Engineer: The target is uracil phosphoribosyltransferase from Helicobacter, with this sequence: MNICELQHKYPLQNLINQTRIKSVVGNDLAYIHYEFGTLLGREILGAQPKVYKEQQLTQGKNENLAYYDDSNFTIVGIMRAGLYVAEGLRVVFPKAAFYLTKEPKELKLESACLNKVIIADSVINTGETMLAFLESMCAKECYIAANVIYEQSTDKILKYYPNVHIFAIRVSKNSYVGQGGSDTGNRLFCTM

The starting minibinder is: DIIEIMQVMVEQSAGLPERQALRRFVRYIKRRFDVSAEELKAAQAEFLFLWRQYMRERRRRRRQ

In silico complex, binder last:
């Protein structure tokens, strides 16, 4: 199963509606992106295997506790609109390497081949930017975290990269027919 | 290690046509490593070998 759409698993309609209202901008919109990033991160973490670690409990005894394995992740936030989604992911994966970039060629990755990468964006309309990131990276496991992805873009990405795991708040049946591709970034940062 | 990268990129590129998968690999290796022409030629041959093995196995699994 390569696509997970969170709006069918959680009562997210009120927050989704807020992201679609023209007057919701700036830090109000950023906080919603951050909340979505945290939720997307929890879904990705929940798909991970468990590891066991011995811990001293508050009652004073030691026990092996089960943890979802949050190790060996790298977070790549696509600037600018992916910033707050990536920050939300970092709450869930606090030890992950963290990169913010507009273009894949600017990445100076610590390893020639990554273990697990999460590529974060807000709106994935045509998928061309995401495909460029996927083309440029070597990763054993690849996750996409997005607020909105256009359905035809999910088909295109999975046609070329069938092993990528897509996590989205919602999958849109209609492409954006608006005026510009960076509209979300301008709304987030109040740069018209 | 280049061998590990080949195996990962073969799996990642399974949806691409063969020529496109090879071009992606070559572009990545040249950007990431300082390889000689001889090293690159050998890496391309090994990548194609691994890719074709993977695609045959993938086709076998789909029939089942």

Analyst: All structures and binding effects here come from computation rather than measurement.

Engineer: The first design makes A14S and R32K in the binder. A14, in a loop, grazes target P162. R32, on helix 2, hydrogen-bonds to the backbone of target L109 and S111 and rests against A112. What happens?

Analyst: The design is predicted to bind more tightly and becomes the current lead. S14 brushes target Y160 and P162, while K32 only skims target L109 and S111. Binder S13 now meets target Y161, and binder Q12 loses its hydrogen bond to the target's A139 backbone. The arginine's bonds appear dispensable, but neither substitution can be credited alone.

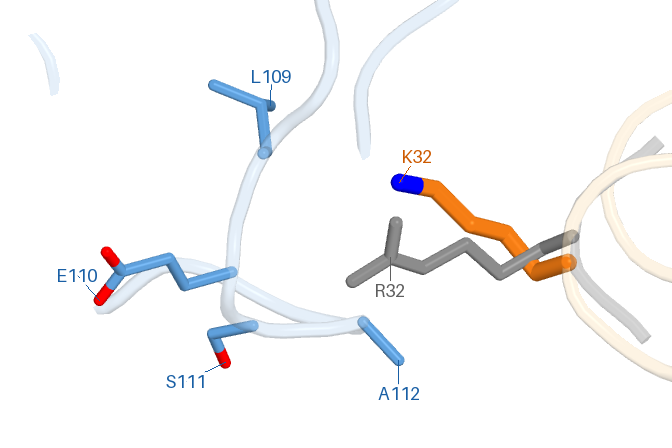
R32K beside target L109, E110, S111 and A112, with the old side chain gray, the new one orange and target residues blue. These views use one predicted model apiece and draw its polar contacts as dashes; the discussion ignores those that don't recur across predictions.

Engineer: Next come L16M and L48V. Loop residue L16 lies against target Y160, and L48, on helix 3, has no lasting contact with the target.

Analyst: Predicted affinity is higher, and both substitutions carry forward. M16 reaches target Y161 as well as Y160, while V48 stays off the interface. A flexible, sulfur-containing side chain may fit this pair of aromatic rings well, although an indirect contribution from V48 is possible.

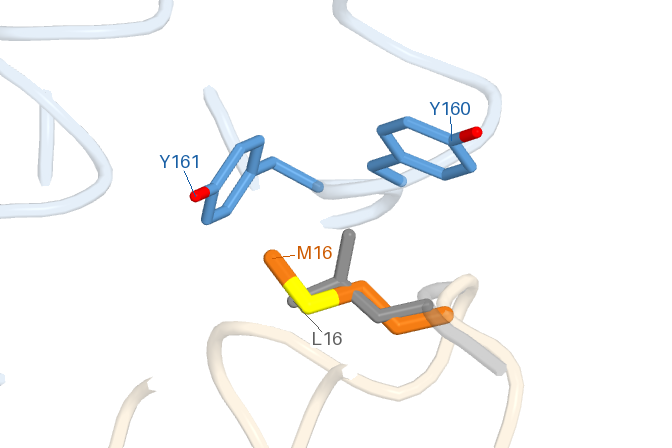
L16M with target Y160 and Y161.

Engineer: What about S13N alone? That serine ends helix 1 and sits against target Y161.

Analyst: It is predicted to weaken binding greatly, so the current lead stays. No reliable bound arrangement emerges, leaving no new contacts to interpret. One possibility is that asparagine's larger amide does not fit where the helix turns beside the tyrosine.

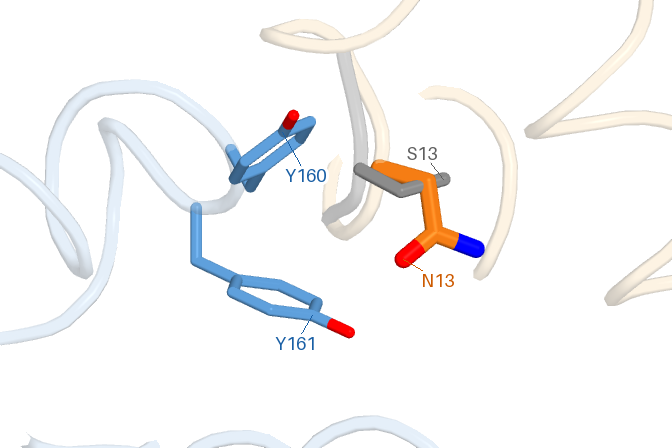
S13N with target Y160 and Y161.

Engineer: How do S14D and R24L fare? S14 lightly touches target Y160 and P162. R24, on helix 2, lies along target E135 and hydrogen-bonds to the backbone of L134, E135 and M137.

Analyst: This is expected to be a much weaker binder, and it is dropped. Its placement on the target is uncertain. Leucine cannot make arginine's side-chain hydrogen bonds, and aspartate brings a negative charge into the loop, so either change or both could be responsible.

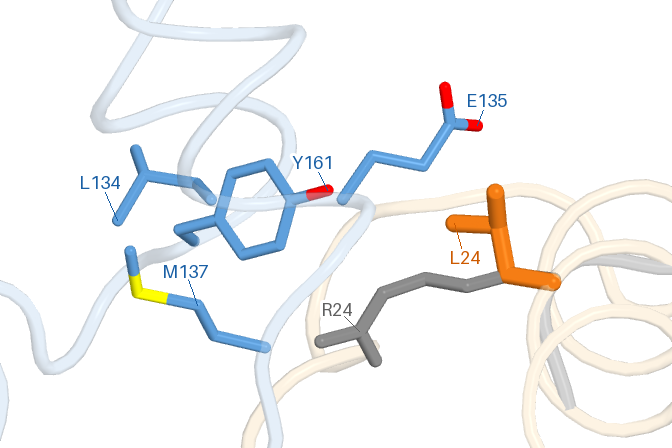
R24L, laid onto the earlier design's pose, with target L134, E135, M137 and Y161.

Engineer: Take E11K with Q12Y, both on helix 1. The backbone of E11 hydrogen-bonds to target N163, and Q12 bonds to the backbone of target M137.

Analyst: Predicted affinity is far lower, and the current lead holds. K11 retains the backbone bond and also leans on N163. Y12 bonds to the target's L134 backbone and presses against L134, M137, C138, C142 and Y161. Binder R24 gains a salt bridge to target E135, but binder I5 loses target C138, and binder Y28 loses target S136 and M137. The bulky ring may displace neighboring contacts, though this pair does not isolate it.

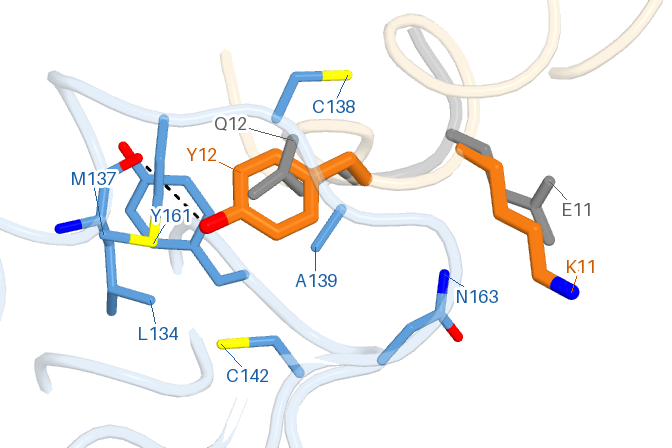
Q12Y and E11K with target L134, M137, C138, C142, Y161 and N163.

Engineer: And K32W with R58F? In the current lead, K32 just grazes target L109, and R58, on helix 3, grazes target P162.

Analyst: Predicted binding is about the same, so neither is kept. W32 spreads across target L109, E110, S111 and A112, while F58 makes no persistent contact. Binder Y28 gains packing against target A112, and binder R31 bonds to the target's L107 backbone. These added contacts do not explain the unchanged result.

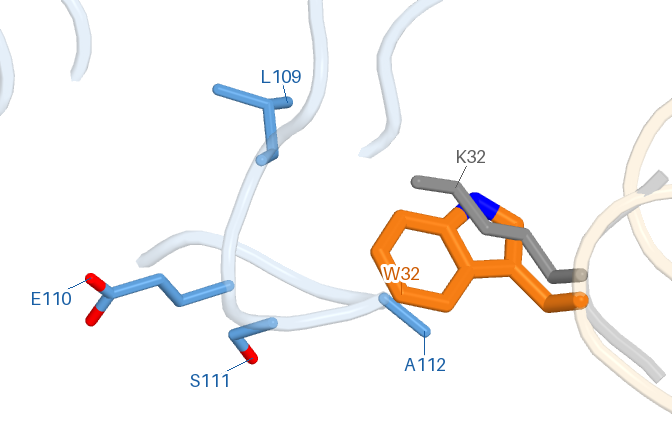
K32W with target L109, E110, S111 and A112.

Engineer: What does Q12F do by itself? It replaces the glutamine that bonds to the backbone of target M137.

Analyst: It is predicted to diminish binding and is set aside. F12 contacts target L134, M137, C138, C142 and Y161, and binder E4 picks up target L114. However, binder I5 again loses target C138, and binder Y28 loses both its bond to the target's A112 backbone and its contact with S136. Together with the tyrosine result, this suggests that a rigid ring here disturbs the surrounding fit.

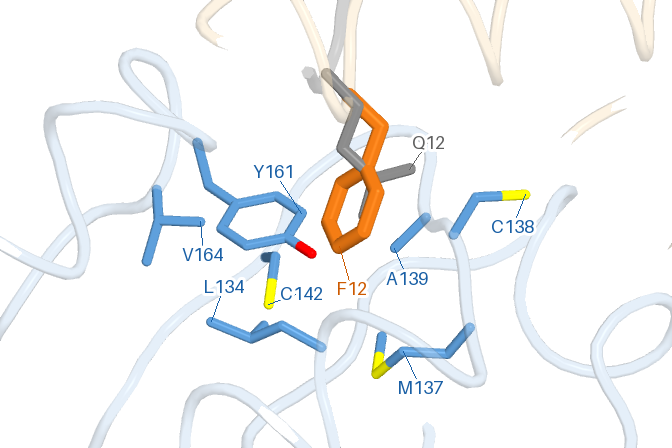
Q12F among target L134, M137, C138, C142 and Y161.

Engineer: Now G15V and R31S. Loop residue G15 shares a backbone-to-backbone hydrogen bond with target Y160, and R31, on helix 2, bonds to the backbone of target S136.

Analyst: The design is predicted to bind far more weakly and is discarded. It has no dependable bound structure. Glycine allows backbone angles that valine resists, and serine has much less reach than arginine, so either substitution might remove an anchor.

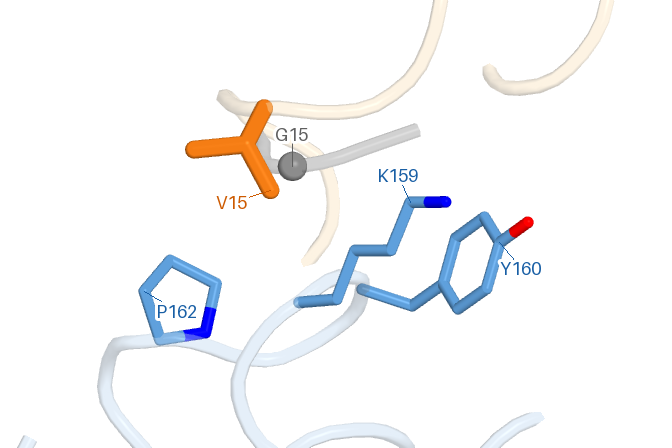
G15V with target K159, Y160 and P162.

Engineer: What follows from I5V and R24S? I5, on helix 1, touches target C138, while R24 bonds to the backbone of target L134, E135 and M137.

Analyst: Predicted affinity is essentially unchanged, and the current lead remains. V5 touches target A112 and C138, and S24 keeps only the packing against target E135. Binder Q12 and K32 gain bonds to the backbone of target L134 and L109, respectively. Those gains may compensate, but the arginine's bonds do not seem essential.

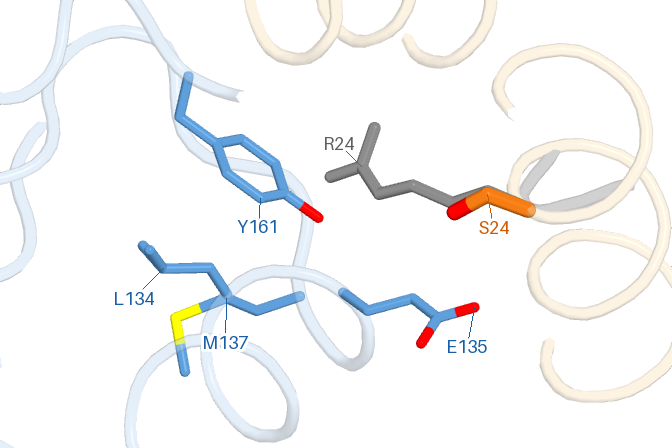
R24S with target L134, E135, M137 and Y161.

Engineer: Consider S14N with R27E. S14 brushes target Y160 and P162, and R27, on helix 2, forms a salt bridge with target E135.

Analyst: The design is expected to bind about as well as the current lead and is not adopted. N14 settles against target P162, while E27 has no stable target contact, as might be expected of an acid near another acid. Either a gain offsets a loss, or both contacts matter little.

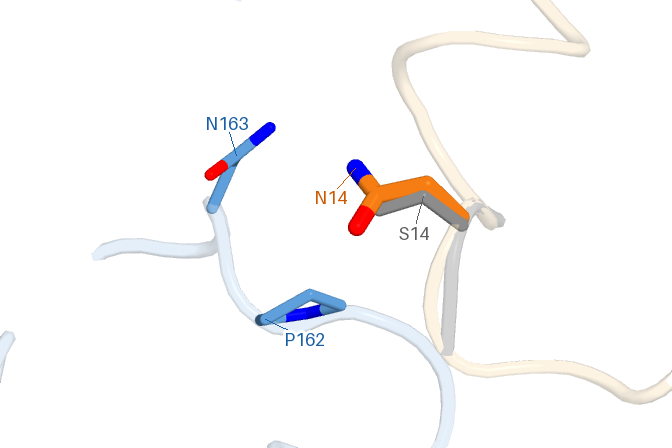
S14N with target P162 and N163.

Engineer: How about Q12M alone, again replacing the glutamine bonded to the target's M137 backbone?

Analyst: It is predicted to strengthen binding, and this design becomes the current lead. M12 nestles against target M137, C138 and A139, and binder R24 gains a hydrogen bond to target Y161. Binder I5 and Y28 keep their contacts. Methionine probably supplies hydrophobic packing while bending into a space that suits the rigid rings poorly.

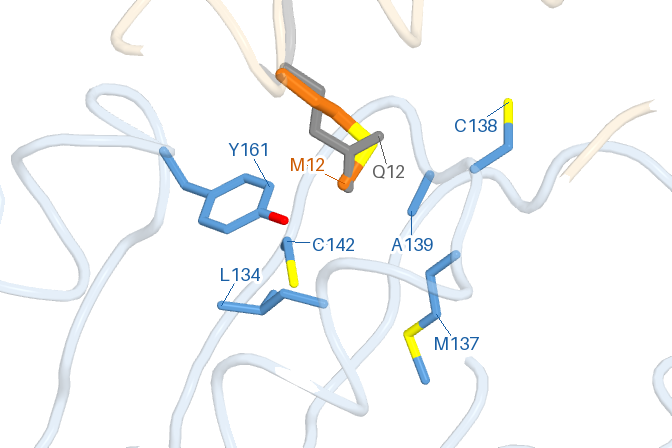
Q12M with target M137, C138, A139 and Y161.

Engineer: Next are V8T and M9K on helix 1. V8 sits against target C113, C138, A139 and K140, and M9 against C138.

Analyst: Predicted affinity is lower, so both are rejected. T8 keeps those neighbors except K140. K9 still touches target C138 and bonds to the backbone of E135 and M137. Binder R24 loses its bonds to the target backbone and forms a salt bridge with E135, while binder K32 bonds to the target's S136 backbone. Making a nonpolar patch more polar may cost more than the new bonds return, though the two effects cannot be separated.

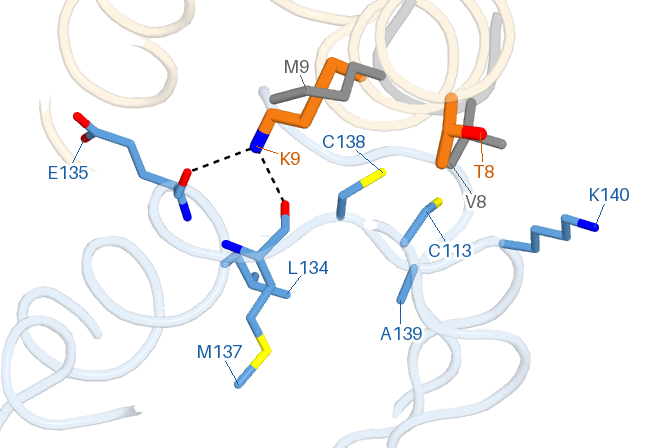
V8T and M9K with target C113, E135, M137, C138, A139 and K140.

Engineer: What about M12Q with Y28W? M12 contacts target M137, C138 and A139. Y28, on helix 2, bonds to the target's A112 backbone and covers S136, M137 and C138.

Analyst: This is expected to be a weaker binder, and the current lead stands. Q12 bonds to the backbone of target M137 and A139 and touches C138 and A139. W28 contacts target A112 and C138 without tyrosine's hydrogen bond, and binder I5 shifts from target C138 to C113. Glutamine is already predicted to be less favorable than methionine here, so tryptophan's own effect is unclear.

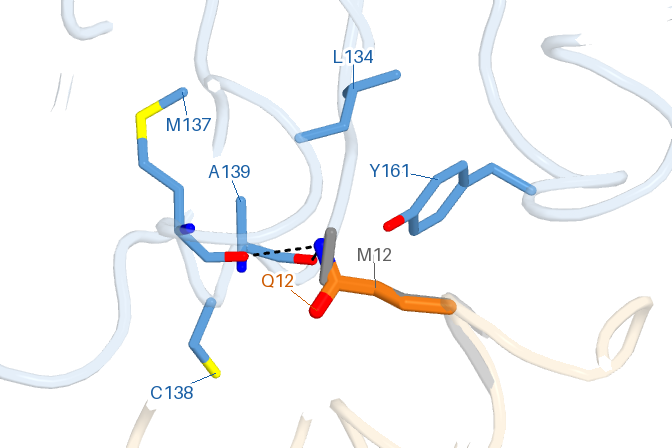
M12Q with target M137, C138, A139 and Y161.

Engineer: Then R24E and R27K. R24 bonds to the backbone of target L134, E135 and M137 and also engages Y161. R27 pairs with the charge of target E135.

Analyst: The pair is predicted to diminish binding sharply and is not retained. The binder cannot be placed with confidence. Since lysine preserves the positive charge at 27, the likelier cause is E24, which could be repelled by target E135 and nearby backbone oxygens.

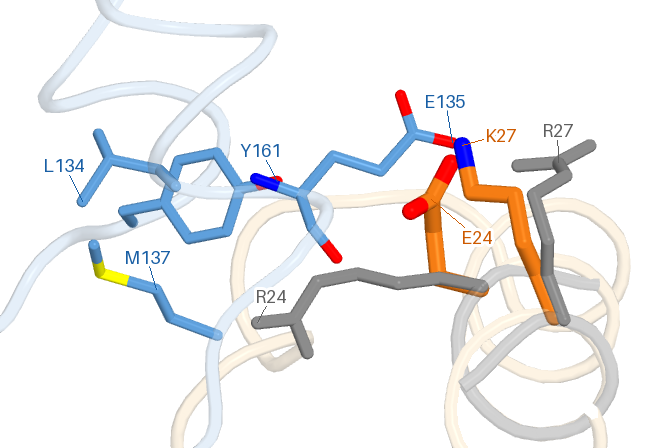
R24E and R27K, laid onto the earlier design's pose, with target L134, E135, M137 and Y161.

Engineer: What happens with E11K and R24V? E11 has its backbone bond to target N163, and R24 its contacts with target L134, E135, M137 and Y161.

Analyst: Together they are predicted to boost binding, and both enter the current lead. K11 keeps the backbone bond and adds packing against N163. V24 simply rests on target E135, and binder M12 now reaches target Y161. A smaller residue at 24 may let the methionine settle in, but K11 could also contribute. Its presence here suggests that tyrosine is the main liability in the earlier E11K and Q12Y design.

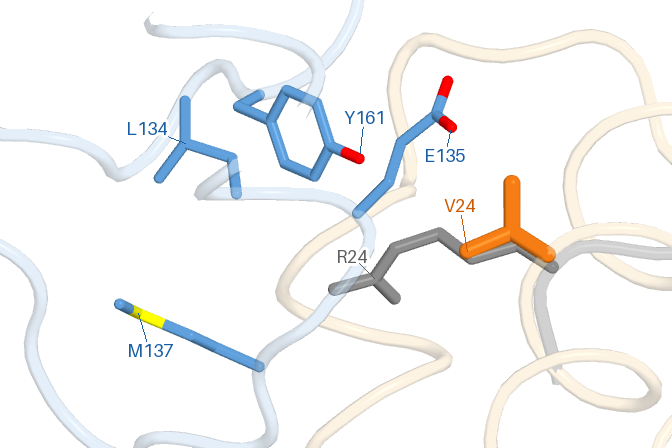
R24V with target L134, E135, M137 and Y161.

Engineer: And G15A alone? This is the glycine whose backbone bonds to that of target Y160.

Analyst: It is predicted to bind much more weakly, so glycine stays. A15 touches target Y160 and P162, but the backbone bond is gone. Binder Q20 and R27 gain packing against target Y160 and E135, respectively, while binder K11 loses its packing against target N163 and binder M12 loses target M137 and Y161. Even a methyl group seems to shift the loop's fit, consistent with the design containing G15V.

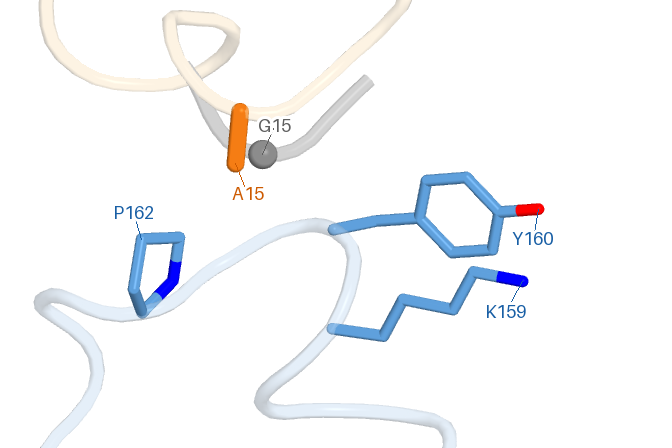
G15A with target K159, Y160 and P162.

Engineer: How do V8L and K11S fare? V8 contacts target C113, C138, A139 and K140, and K11 both leans on target N163 and bonds to it through the backbone.

Analyst: They are predicted to weaken binding, and neither carries forward. L8 loses target A139. S11 keeps the backbone bond but trades packing for a side-chain hydrogen bond to target N163. Binder I5 and F33 pick up target C113 and A112, respectively, while binder E4 loses its salt bridge to target K140. Leucine may fit less snugly, or the lysine's packing may be missed.

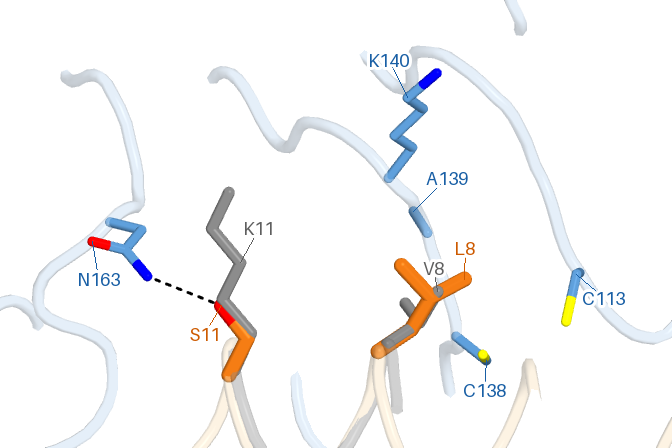
V8L and K11S with target C113, C138, A139, K140 and N163.

Engineer: Which design is best overall?

Analyst: The one carrying E11K, Q12M, A14S, L16M, R24V, R32K and L48V. It is predicted to bind far more tightly than the start, and its interface is modelled with confidence. Its sequence is: DIIEIMQVMVKMSSGMPERQALRVFVRYIKRKFDVSAEELKAAQAEFVFLWRQYMRERRRRRRQ

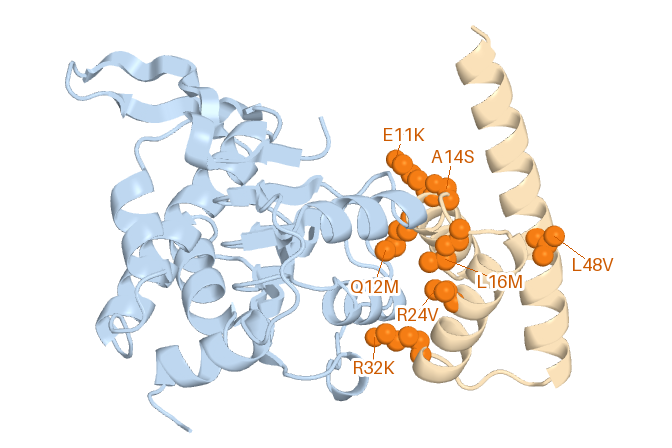
The final complex, with the target pale blue, the binder pale orange and side chains that differ from the start as orange spheres.

Engineer: What does this target want from a binder?

Analyst: The predictions favor nonpolar cover around target C138, supplied by binder I5, V8, M9 and M12, with binder Y28 alongside, bonding to the target's A112 backbone. At binder position 12, flexible methionine is preferred to glutamine or an aromatic ring. Against target Y160 and Y161, they favor a binder with a small serine at 13, glycine at 15 and probably methionine at 16.

Lysine at 11 and valine at 24 are favored as a pair. Binder E4 and R27 form salt bridges with target K140 and E135, though the latter may be expendable, and binder R31 bonds to the target's S136 backbone.

The predictions argue against enlarging binder positions 13 or 15 and, less certainly, against an acid at 24 or polar residues at 8 and 9. Above all, they favor side chains that add packing while leaving their neighbors' fit intact.